# Reading a Binder Interface on an Amidase, One Mutation at a Time

Target, N-acetylmuramoyl-L-alanine amidase from Thermoanaerobacteraceae (possibly one domain of it): MLIAIDPGHGGKDPGVVVGNYKEKDINLGIALKLREILLDKNISVVMTRNKDETVDLQQRCNIANKNKTDYFISIHCNSFTVPSANGTETYAYPRSLAGRNLAQYVQNEIVEMLKTTNRGVKYESFYVLKRTVMPAILVETAFMSNPQNLDLLLQKPEVFAEAIAVGLMKLLQGTDYKQVDDIEKLQMKGIINKHYDPKSFVTWGEFASVIIKILEGTK

Starting binder, a 68-residue minibinder: MYFKNISELSPRLQAIFRRAKRRLEENLRKKGLSATEEQKERLFLHRLSLSQDDDDDAARSFLNYISD

This is the structural model for those sequences.
């Protein structure tokens, strides 16, 4: 079992900057702790970087693909324009069932262990999810723009790392996750951009938007 | 590719930024909130850095993100 760990940004690209804190450094810290935990569990690791250096998106994918890693985990911090935005979200590539399953385990463990707001599993065609050839996720651990989330990132990087490791271990132990429901299938197909409670109300505007998107896709 | 400024983007991406910025401003205004020009630019550039090989995917990703 060989896991690729991708600490987001690095070198000339600091990622999110809040005061003296840079996303590239927080990502690396969490990634290095995750590497230690996985090695202690006899799981081999390939890092896209293990120090502060510039690695472009193609290189990150090449490292994972050439080493034939079994899973790819990219580690990032989130940000928004207002400090109230907070929580954890984990991305997988659209239509990747294996990516979705890993993302769901990792998302659940971070939310449980760090008590962050659960923003859910989401789907995007981010470069590192699109161009890697194995199941891949991108973890937005918490919002550096939110003071409470930033404090968690600074004080508990090892707990973020442990949560990611536990999520991966639960996947590898063959623990079944719930079947993909119709709402999630729409997300994976790119028809809707977030999860909805199946029992929640839909507006006529939302319904019409979904129908038009389906009809345009059938031409 | 890492971009430092909006001016480094293609004309198409700059037009996408202007349209998305107006939607972001409207969403914040409805909540009684605002953001500086720099904050809006940095948010777009940061999100774009994750999806740098297709302008349409980058635009869709950012619009989805600000609506969440």
């Amino acid at each position: 079992m060989l896991i690729a760990i991708d600490p987001g940004h690095g070198g000339k690209d600091p990622g999110v900057v809040v005061g003296n804190y840079k996303e590239k450094d927080i990502n690396l810290g969490i990634a290095l702790k995750l590497r230690e935990i996985l090695l202690d569990k006899n799981i081999s690791v390939v890092m896209t970087r293990n120090k502060d250096e510039t690695v472009d998106l193609q290189q990150r994918c090449n490292i994972a693909n050439k080493n034939k890693t079994d899973y790819f985990i990219s580690i990032h911090c989130n940000s928004f324009t207002v400090p109230s935005a907070n929580g954890t979200e984990t991305y997988a590539y659209p239509r990747s069932l294996a990516g979705r399953n890993l993302a769901q385990y990792v998302q659940n463990e971070i939310v449980e262990m760090l008590k962050t707001t659960n923003r859910g599993v989401k789907y995007e065609s981010f470069y590192v999810l699109k161009r890697t050839v194995m199941p891949a996720i991108l973890v937005e651990t918490a919002f550096m723009s939110n003071p409470q989330n930033l404090d968690l990132l600074l004080q508990k990087p090892e707990v973020f790392a442990e949560a990611i490791a536990v999520g991966l271990m639960k996947l590898l132990q063959g623990t079944d996750y719930k079947q993909v429901d119709d709402i999630e299938k729409l997300q994976m197909k790119g028809i809707i951009n977030k999860h909805y409670d199946p029992k929640s109300f839909v507006t006529w505007g939302e319904f019409a938007s979904v129908i038009i998107k389906i009809l345009e896709g059938t031409k | 590719m890492y971009f430092k400024n909006i001016s480094e983007l293609s004309p198409r991406l700059q037009a996408i930024f202007r349209r998305a910025k107006r939607r972001l401003e409207e969403n914040l205004r409805k909540k009684g909130l605002s953001a500086t020009e720099e904050q809006k630019e940095r948010l777009f550039l940061h999100r774009l850095s994750l999806s740098q090989d297709d302008d349409d995917d980058a635009a869709r990703s950012f619009l989805n993100y600000i609506s969440d």

The target belongs to a family of enzymes that cut the bond between sugar and peptide in bacterial cell walls. Every structure here is modelled, and every verdict on binding is a prediction from a score of the modelled interface, not a laboratory measurement.

The target's site mixes greasy and charged surface. Phe80, Thr81 and Val82 lie on a loop, Phe126 on another, and His76, Tyr91, Leu138 and Glu140 on strands. Lys130 and Arg131, on a helix, add positive charge, as do Arg119 and Lys122.

The binder's helix 2 supplies Leu43 against Phe80 and Thr81, His46 hydrogen-bonding to His9 and Glu23, Arg47 hydrogen-bonding to Tyr91, and Leu50 against Phe126. Helix 3 adds Tyr65 near Asn78 and Phe80. In loops, Tyr2 meets Asp13 and Pro14, while Asp53 and Asp68 form salt bridges with the positive residues. Each round mutates the template, the best design so far.

## Leu50Ile/Asn64Ala

What happens when helix 2 takes Leu50Ile and helix 3 takes Asn64Ala?

Leu50Ile/Asn64Ala leaves computed binding about level, so the template stays. Ile50 keeps the target's Phe126 and adds His76, but its backbone hydrogen bond to Tyr127 is gone. Ala64 gives up Asn64's hydrogen bond to the target's Asn193. The gains and losses may roughly cancel.

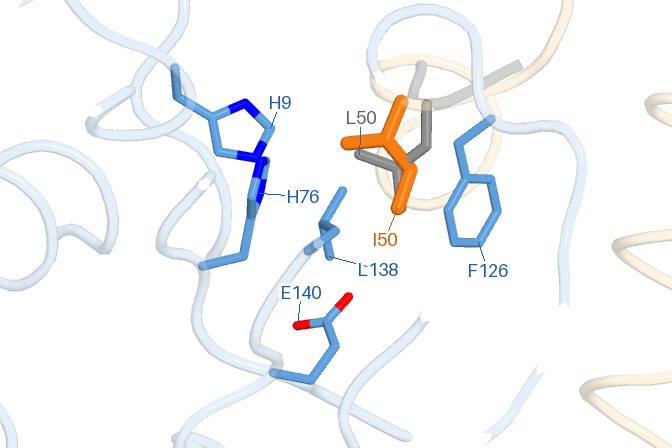
Close-up of Leu50Ile, with the old side chain in gray, the new one in orange and target residues His9, His76, Phe126, Leu138 and Glu140 in blue. These views use one predicted model apiece and draw its polar contacts as dashes; the text goes by what most predictions agree on, which may be fewer bonds.

## Ala35Leu/Asp53Leu

Can two binder loops both take leucine, through Ala35Leu/Asp53Leu?

By the model, this pair is far less likely to bind, and the template is kept. Ala35 had touched the target's Thr81, and Asp53 had bridged to Lys130 and Arg131. The variant has no reliable modelled pose, so its new contacts can't be read. Losing a negative charge beside two positive residues is a plausible cost, though Ala35Leu could share the blame.

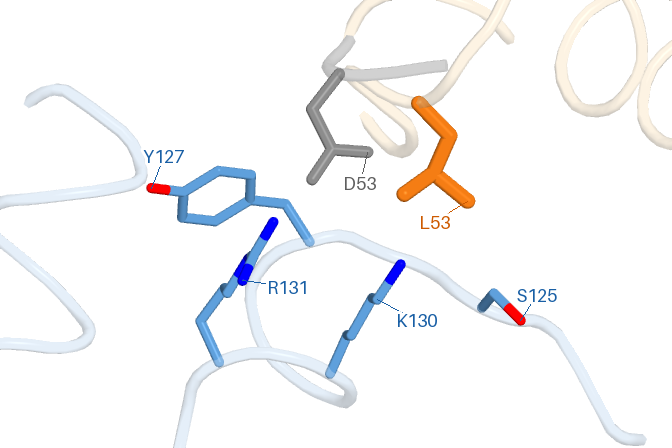
Close-up of Asp53Leu, with target residues Ser125, Tyr127, Lys130 and Arg131.

## Ala35Leu/Tyr65Trp

What if Ala35Leu is instead paired with Tyr65Trp on helix 3?

Ala35Leu/Tyr65Trp is predicted to diminish binding sharply, and the template stands. Tyr65 had hydrogen-bonded to the target's Asn78 and the Ser79 backbone while resting on Phe80. Again the model can't place the complex with confidence. Both new side chains are larger than the old ones, so crowding is one possible reason, but the round can't separate them.

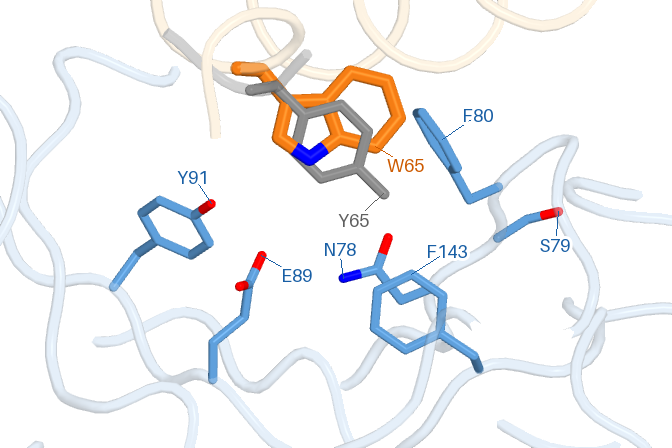
Close-up of Tyr65Trp, with target residues Asn78, Ser79, Phe80, Glu89, Tyr91 and Phe143.

## Tyr2Phe/Leu28Glu/Leu33Gly/Leu43Phe

How does the template respond to Tyr2Phe, Leu28Glu, Leu33Gly and Leu43Phe together?

Computed binding goes down by a large margin, and none of the four is carried forward. Phe43 actually holds the target's Phe80 and Thr81 and reaches Ser79. Phe2, however, keeps Asp13 but loses Pro14, while Glu28 and Gly33 have no steady contact, where Leu33 had covered Val82. The shrinking greasy contact around Val82 may matter, but four changes at once leave the cause open.

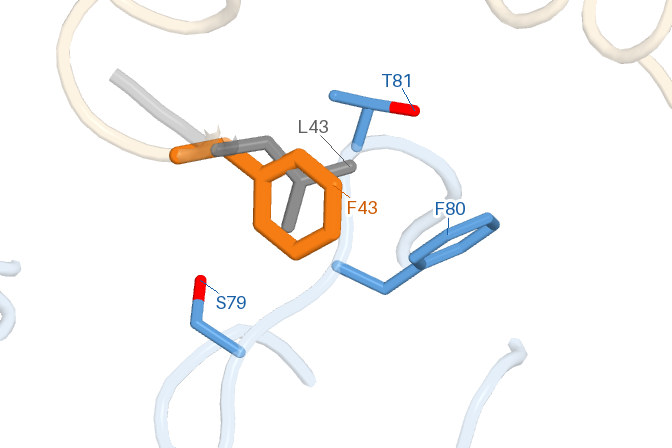
Close-up of Leu43Phe, with target residues Ser79, Phe80 and Thr81.

## Lys40Arg/Leu50Gln

Does helix 2 tolerate Lys40Arg/Leu50Gln?

This combination is expected to reduce affinity greatly, so the template is unchanged. Lys40 had only grazed the target's Thr81, whereas Leu50 lay against Phe126. No dependable pose emerges for the variant. Polar glutamine is probably a poor partner for Phe126's greasy ring, which makes Leu50Gln the likelier culprit without proving it.

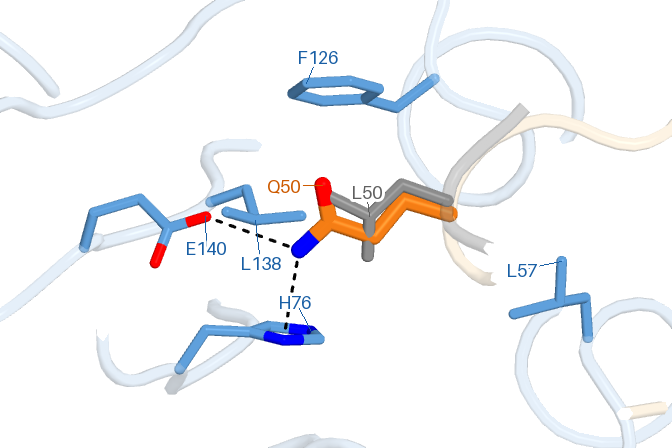
Close-up of Leu50Gln, with target residues Leu57, His76, Phe126, Leu138 and Glu140.

## Ser34Leu/Arg47His/Gln52Pro/Tyr65Lys

What do Ser34Leu, Arg47His, Gln52Pro and Tyr65Lys do as a set?

They make the design much less likely to bind, by the model, and the template remains. The set replaces Arg47, which had hydrogen-bonded to the target's Tyr91 and rested on Phe126, Gln52, which had touched Leu57, and Tyr65, with its contacts to Asn78, Ser79 and Phe80. Ser34 had made only slight contact with Val82. The new pose is unreliable. Swapping aromatic Tyr65 for a charged lysine near Phe80 could hurt, but so could the other changes.

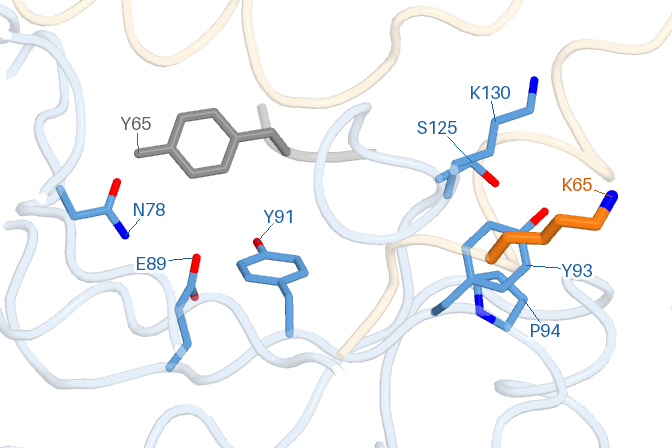
Close-up of Tyr65Lys, laid onto the earlier design's pose, with target residues Asn78, Glu89, Tyr91, Tyr93, Pro94, Ser125 and Lys130.

## Leu28Thr/Leu33Val

Can smaller side chains serve near the target's Val82, as in Leu28Thr/Leu33Val?

The pair is predicted to weaken binding, and the template is retained. Val33 still covers the target's Val82, but Thr28 loses the light touch Leu28 had on Thr81 and Val82. Tyr65 also loses its packing on Asn78. Less greasy surface at position 28 is a reasonable, unproven explanation.

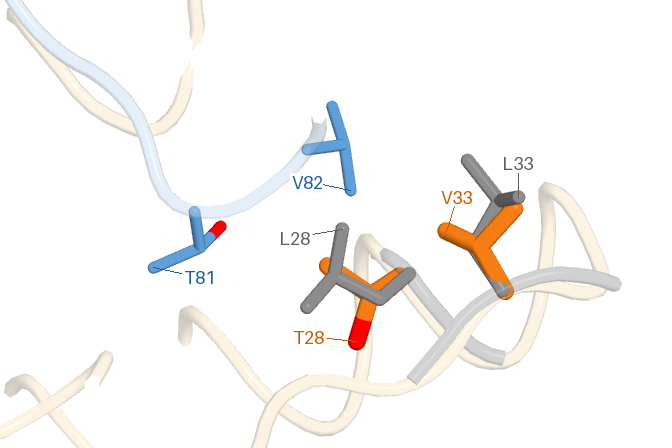
Close-up of Leu33Val and Leu28Thr, with target residues Thr81 and Val82.

## Lys4Phe/Gln52Ile

What follows when two binder loops turn greasier through Lys4Phe/Gln52Ile?

Affinity is expected to fall, and the template holds. Ile52 rests on the target's Leu57 just as Gln52 did, Phe4 only brushes Lys12, and Asn64 gains a hydrogen bond to Glu124. These contacts don't explain the decline.

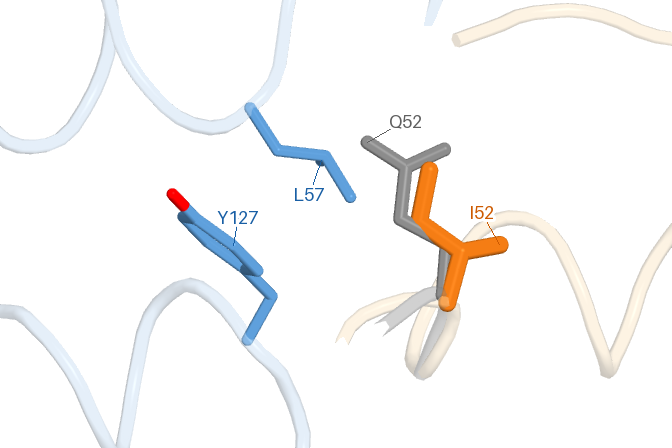
Close-up of Gln52Ile, with target residues Leu57 and Tyr127.

## Tyr2Lys/Ala35Val/Leu50Ile/Tyr65Phe

How do Tyr2Lys, Ala35Val, Leu50Ile and Tyr65Phe fare together?

By the model, the foursome is less likely to bind than the template, which stays in place. Val35 and Ile50 keep their predecessors' contacts. Phe65 drops Tyr65's hydrogen bonds but holds the target's Asn78 and Phe80 and reaches Phe143. Lys2, by contrast, loses Asp13 and Pro14 altogether. That lost aromatic contact may be part of the cost, though the round can't isolate it.

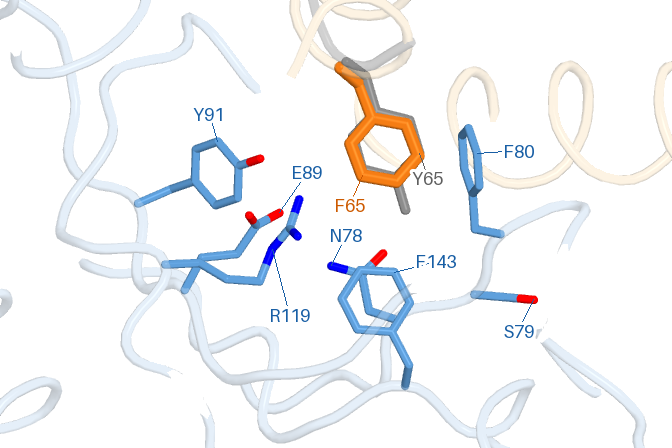
Close-up of Tyr65Phe, with target residues Asn78, Ser79, Phe80, Glu89, Tyr91, Arg119 and Phe143.

## Leu33Glu/Lys40Ile

Would Leu33Glu, in a loop, and Lys40Ile, on helix 2, help or harm?

Computed binding goes up, and Leu33Glu/Lys40Ile becomes the new template. The contacts offer little explanation: Glu33 still lies against the target's Val82, and Ile40 grazes Thr81 as Lys40 did. Neither mutation can claim the gain alone.

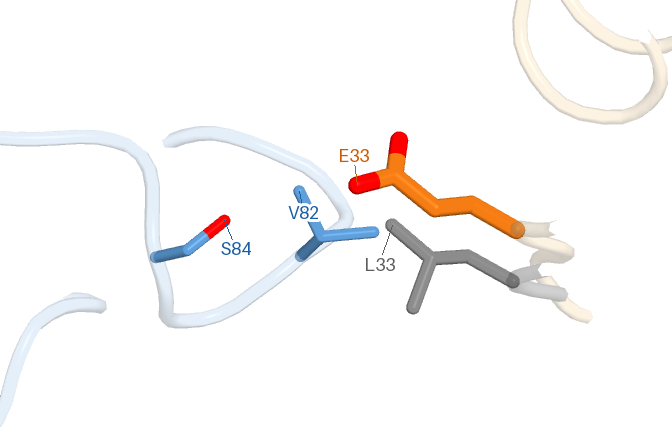
Close-up of Leu33Glu, with target residues Val82 and Ser84.

## Tyr2Trp/Leu50Val

With Glu33 and Ile40 in place, what does Tyr2Trp/Leu50Val do?

It is predicted to diminish binding, so the template is not replaced. Trp2 keeps the target's Asp13 but exchanges Pro14 for Lys12. Val50 retains both the contact with Phe126 and the backbone hydrogen bond to Tyr127. Valine's smaller size might fill the site less well, but the listed contacts don't settle the matter.

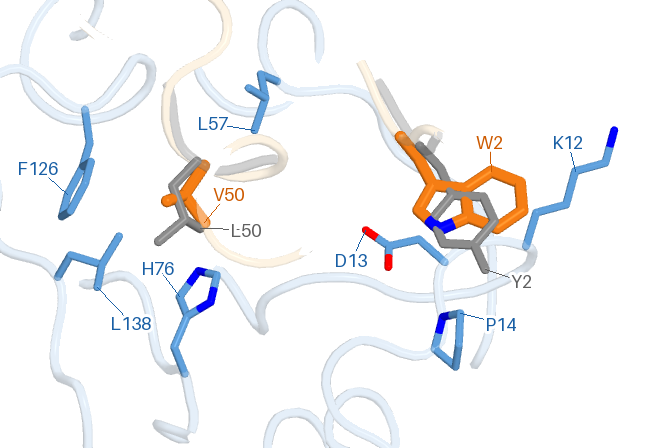
Close-up of Leu50Val and Tyr2Trp, with target residues Lys12, Asp13, Pro14, Leu57, His76, Phe126 and Leu138.

## Tyr2Leu/Leu43Asp/Leu50Glu/Ile66Lys

Can the interface absorb Tyr2Leu together with three new charges, Leu43Asp, Leu50Glu and Ile66Lys?

A steep drop in computed binding is the answer, and the template survives. Leu43 had rested on the target's Phe80 and Thr81, Leu50 on Phe126, and Ile66 lightly on Phe80. The variant yields no trustworthy pose. Charged groups facing these phenylalanines are a likely problem, though no single one can be blamed.

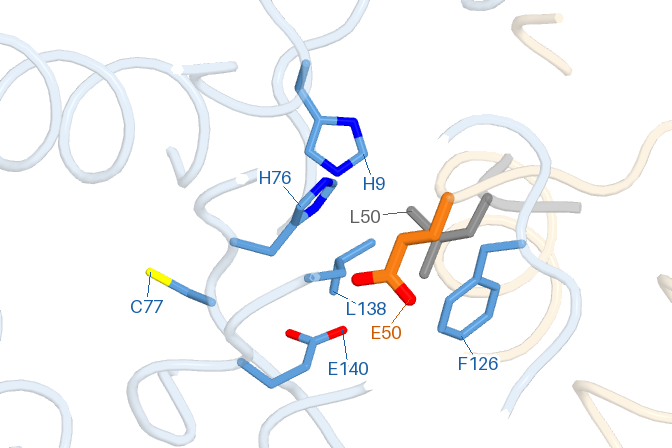
Close-up of Leu50Glu, with target residues His9, His76, Cys77, Phe126, Leu138 and Glu140.

## Leu63Phe/Tyr65Phe

What if helix 3 gains two phenylalanines, Leu63Phe/Tyr65Phe?

This pair is expected to enhance affinity, and it joins the template. Phe65 gives up the hydrogen bonds to the target's Asn78 and Ser79 but keeps its packing on Asn78 and Phe80 and adds Phe143. Phe63, like Leu63, has no steady contact with the target. The extra aromatic contact may outweigh the lost polar ones. Tyr65Phe made the same contacts in its earlier, losing round, where it had other company.

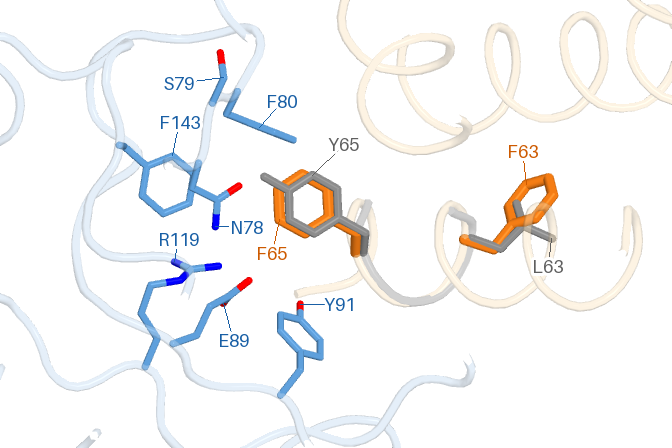
Close-up of Tyr65Phe and Leu63Phe, with target residues Asn78, Ser79, Phe80, Glu89, Tyr91, Arg119 and Phe143.

## Leu28Arg/Leu43Arg

How does the updated template take two arginines, Leu28Arg/Leu43Arg?

The double mutant is far less likely to bind, by the model, and is set aside. Leu43 had covered the target's Phe80 and Thr81, with Leu28 lightly touching the same loop. No confident placement replaces them. Positive charge is probably ill suited to this greasy patch, though the two arginines can't be judged separately.

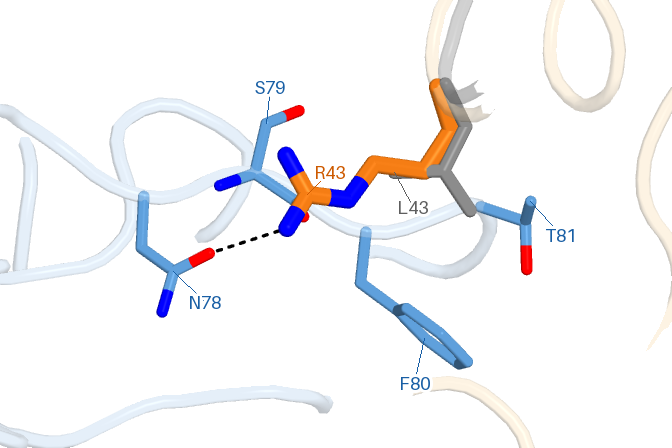
Close-up of Leu43Arg, with target residues Asn78, Ser79, Phe80 and Thr81.

## Glu33Asp/Arg47Thr

Are shorter side chains enough at two positions, as in Glu33Asp/Arg47Thr?

Binding is predicted to suffer badly, and the template persists. Asp33 still meets the target's Val82, but Thr47 has no steady contact where Arg47 had hydrogen-bonded to Tyr91. Losing that long, polar reach is the more visible damage, so it is the likelier reason.

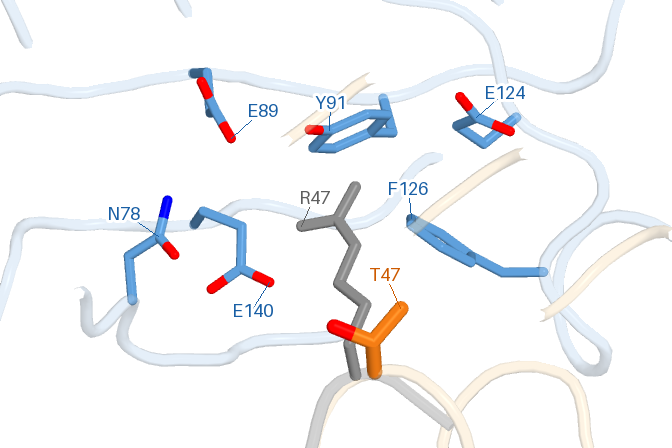
Close-up of Arg47Thr, with target residues Asn78, Glu89, Tyr91, Glu124, Phe126 and Glu140.

## Arg29Lys/Leu50Tyr/Gln52Ile/Ala58Phe

What comes of combining Arg29Lys, Leu50Tyr, Gln52Ile and Ala58Phe?

The set is predicted to boost binding and becomes the template. Tyr50 keeps the target's Phe126 and the backbone hydrogen bond to Tyr127, then adds packing on His76, Leu138 and Glu140 and hydrogen bonds to His76 and Glu140. Ile52 moves from Leu57 to Phe126. Lys29 and Phe58 have no steady target contact. Some contacts from Asp53, Asp54 and Asp57 disappear, yet Tyr50's mix of aromatic and polar character plausibly repays them.

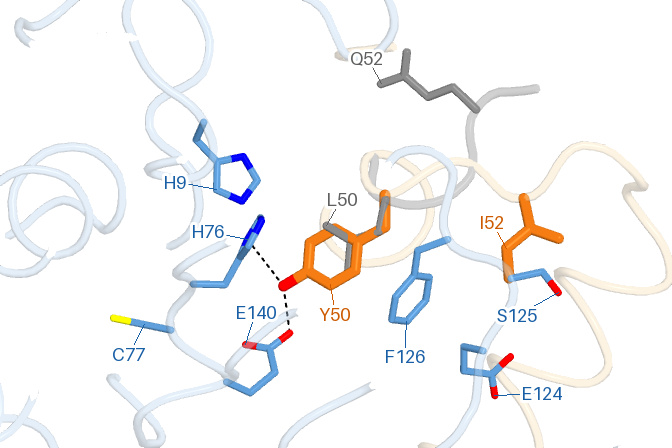
Close-up of Leu50Tyr and Gln52Ile, with target residues His9, His76, Cys77, Glu124, Ser125, Phe126 and Glu140.

## What this target wants from a binder

The overall best is this Tyr50 design, which also carries Glu33, Ile40, Phe63 and Phe65. It is predicted to bind far better than the start.

Final binder: MYFKNISELSPRLQAIFRRAKRRLEENLKKKGESATEEQIERLFLHRLSYSIDDDDDFARSFFNFISD

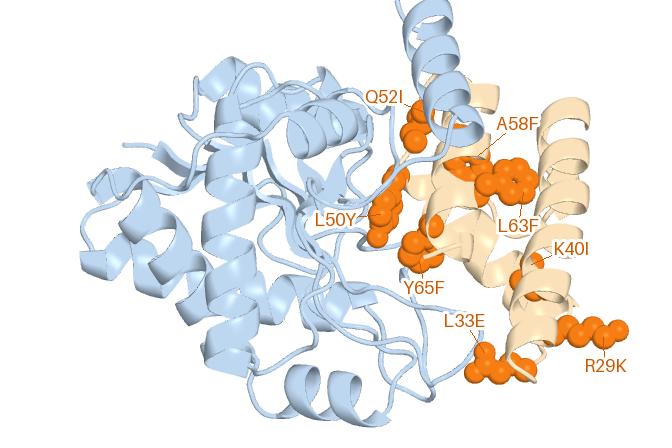
The whole final complex, with the target in pale blue, the binder in pale orange and the side chains that differ from the start as orange spheres.

The predictions favor a greasy residue at binder position 43, facing the target's Phe80 and Thr81. Leucine stays throughout, while rounds bringing aspartate or arginine there fall sharply. Phenylalanine keeps the contacts but was tested only in a losing group.

Position 50 seems to want a side chain that can both cover Phe126 and meet polar neighbors. Tyrosine does this in the best design, isoleucine and valine bring no gain, and glutamine and glutamate appear only in steep losses. At position 65, phenylalanine suits Phe80 and Phe143 in the winning pair, though it also sits in one losing set; tryptophan and lysine appear only in large losses.

Arginine at 47, reaching Tyr91, and aspartate at 53, facing Lys130 and Arg131, look worth keeping, since every round that replaces them does much worse. Tyrosine at 2 and alanine at 35 also outlast all their tested replacements, always in mixed company. Position 33 is less clear: glutamate arrives with a gain that its contacts don't explain.

What to avoid, on these predictions, is charge against the phenylalanines, and the loss of the polar or charged partners that reach Tyr91, Lys130 and Arg131.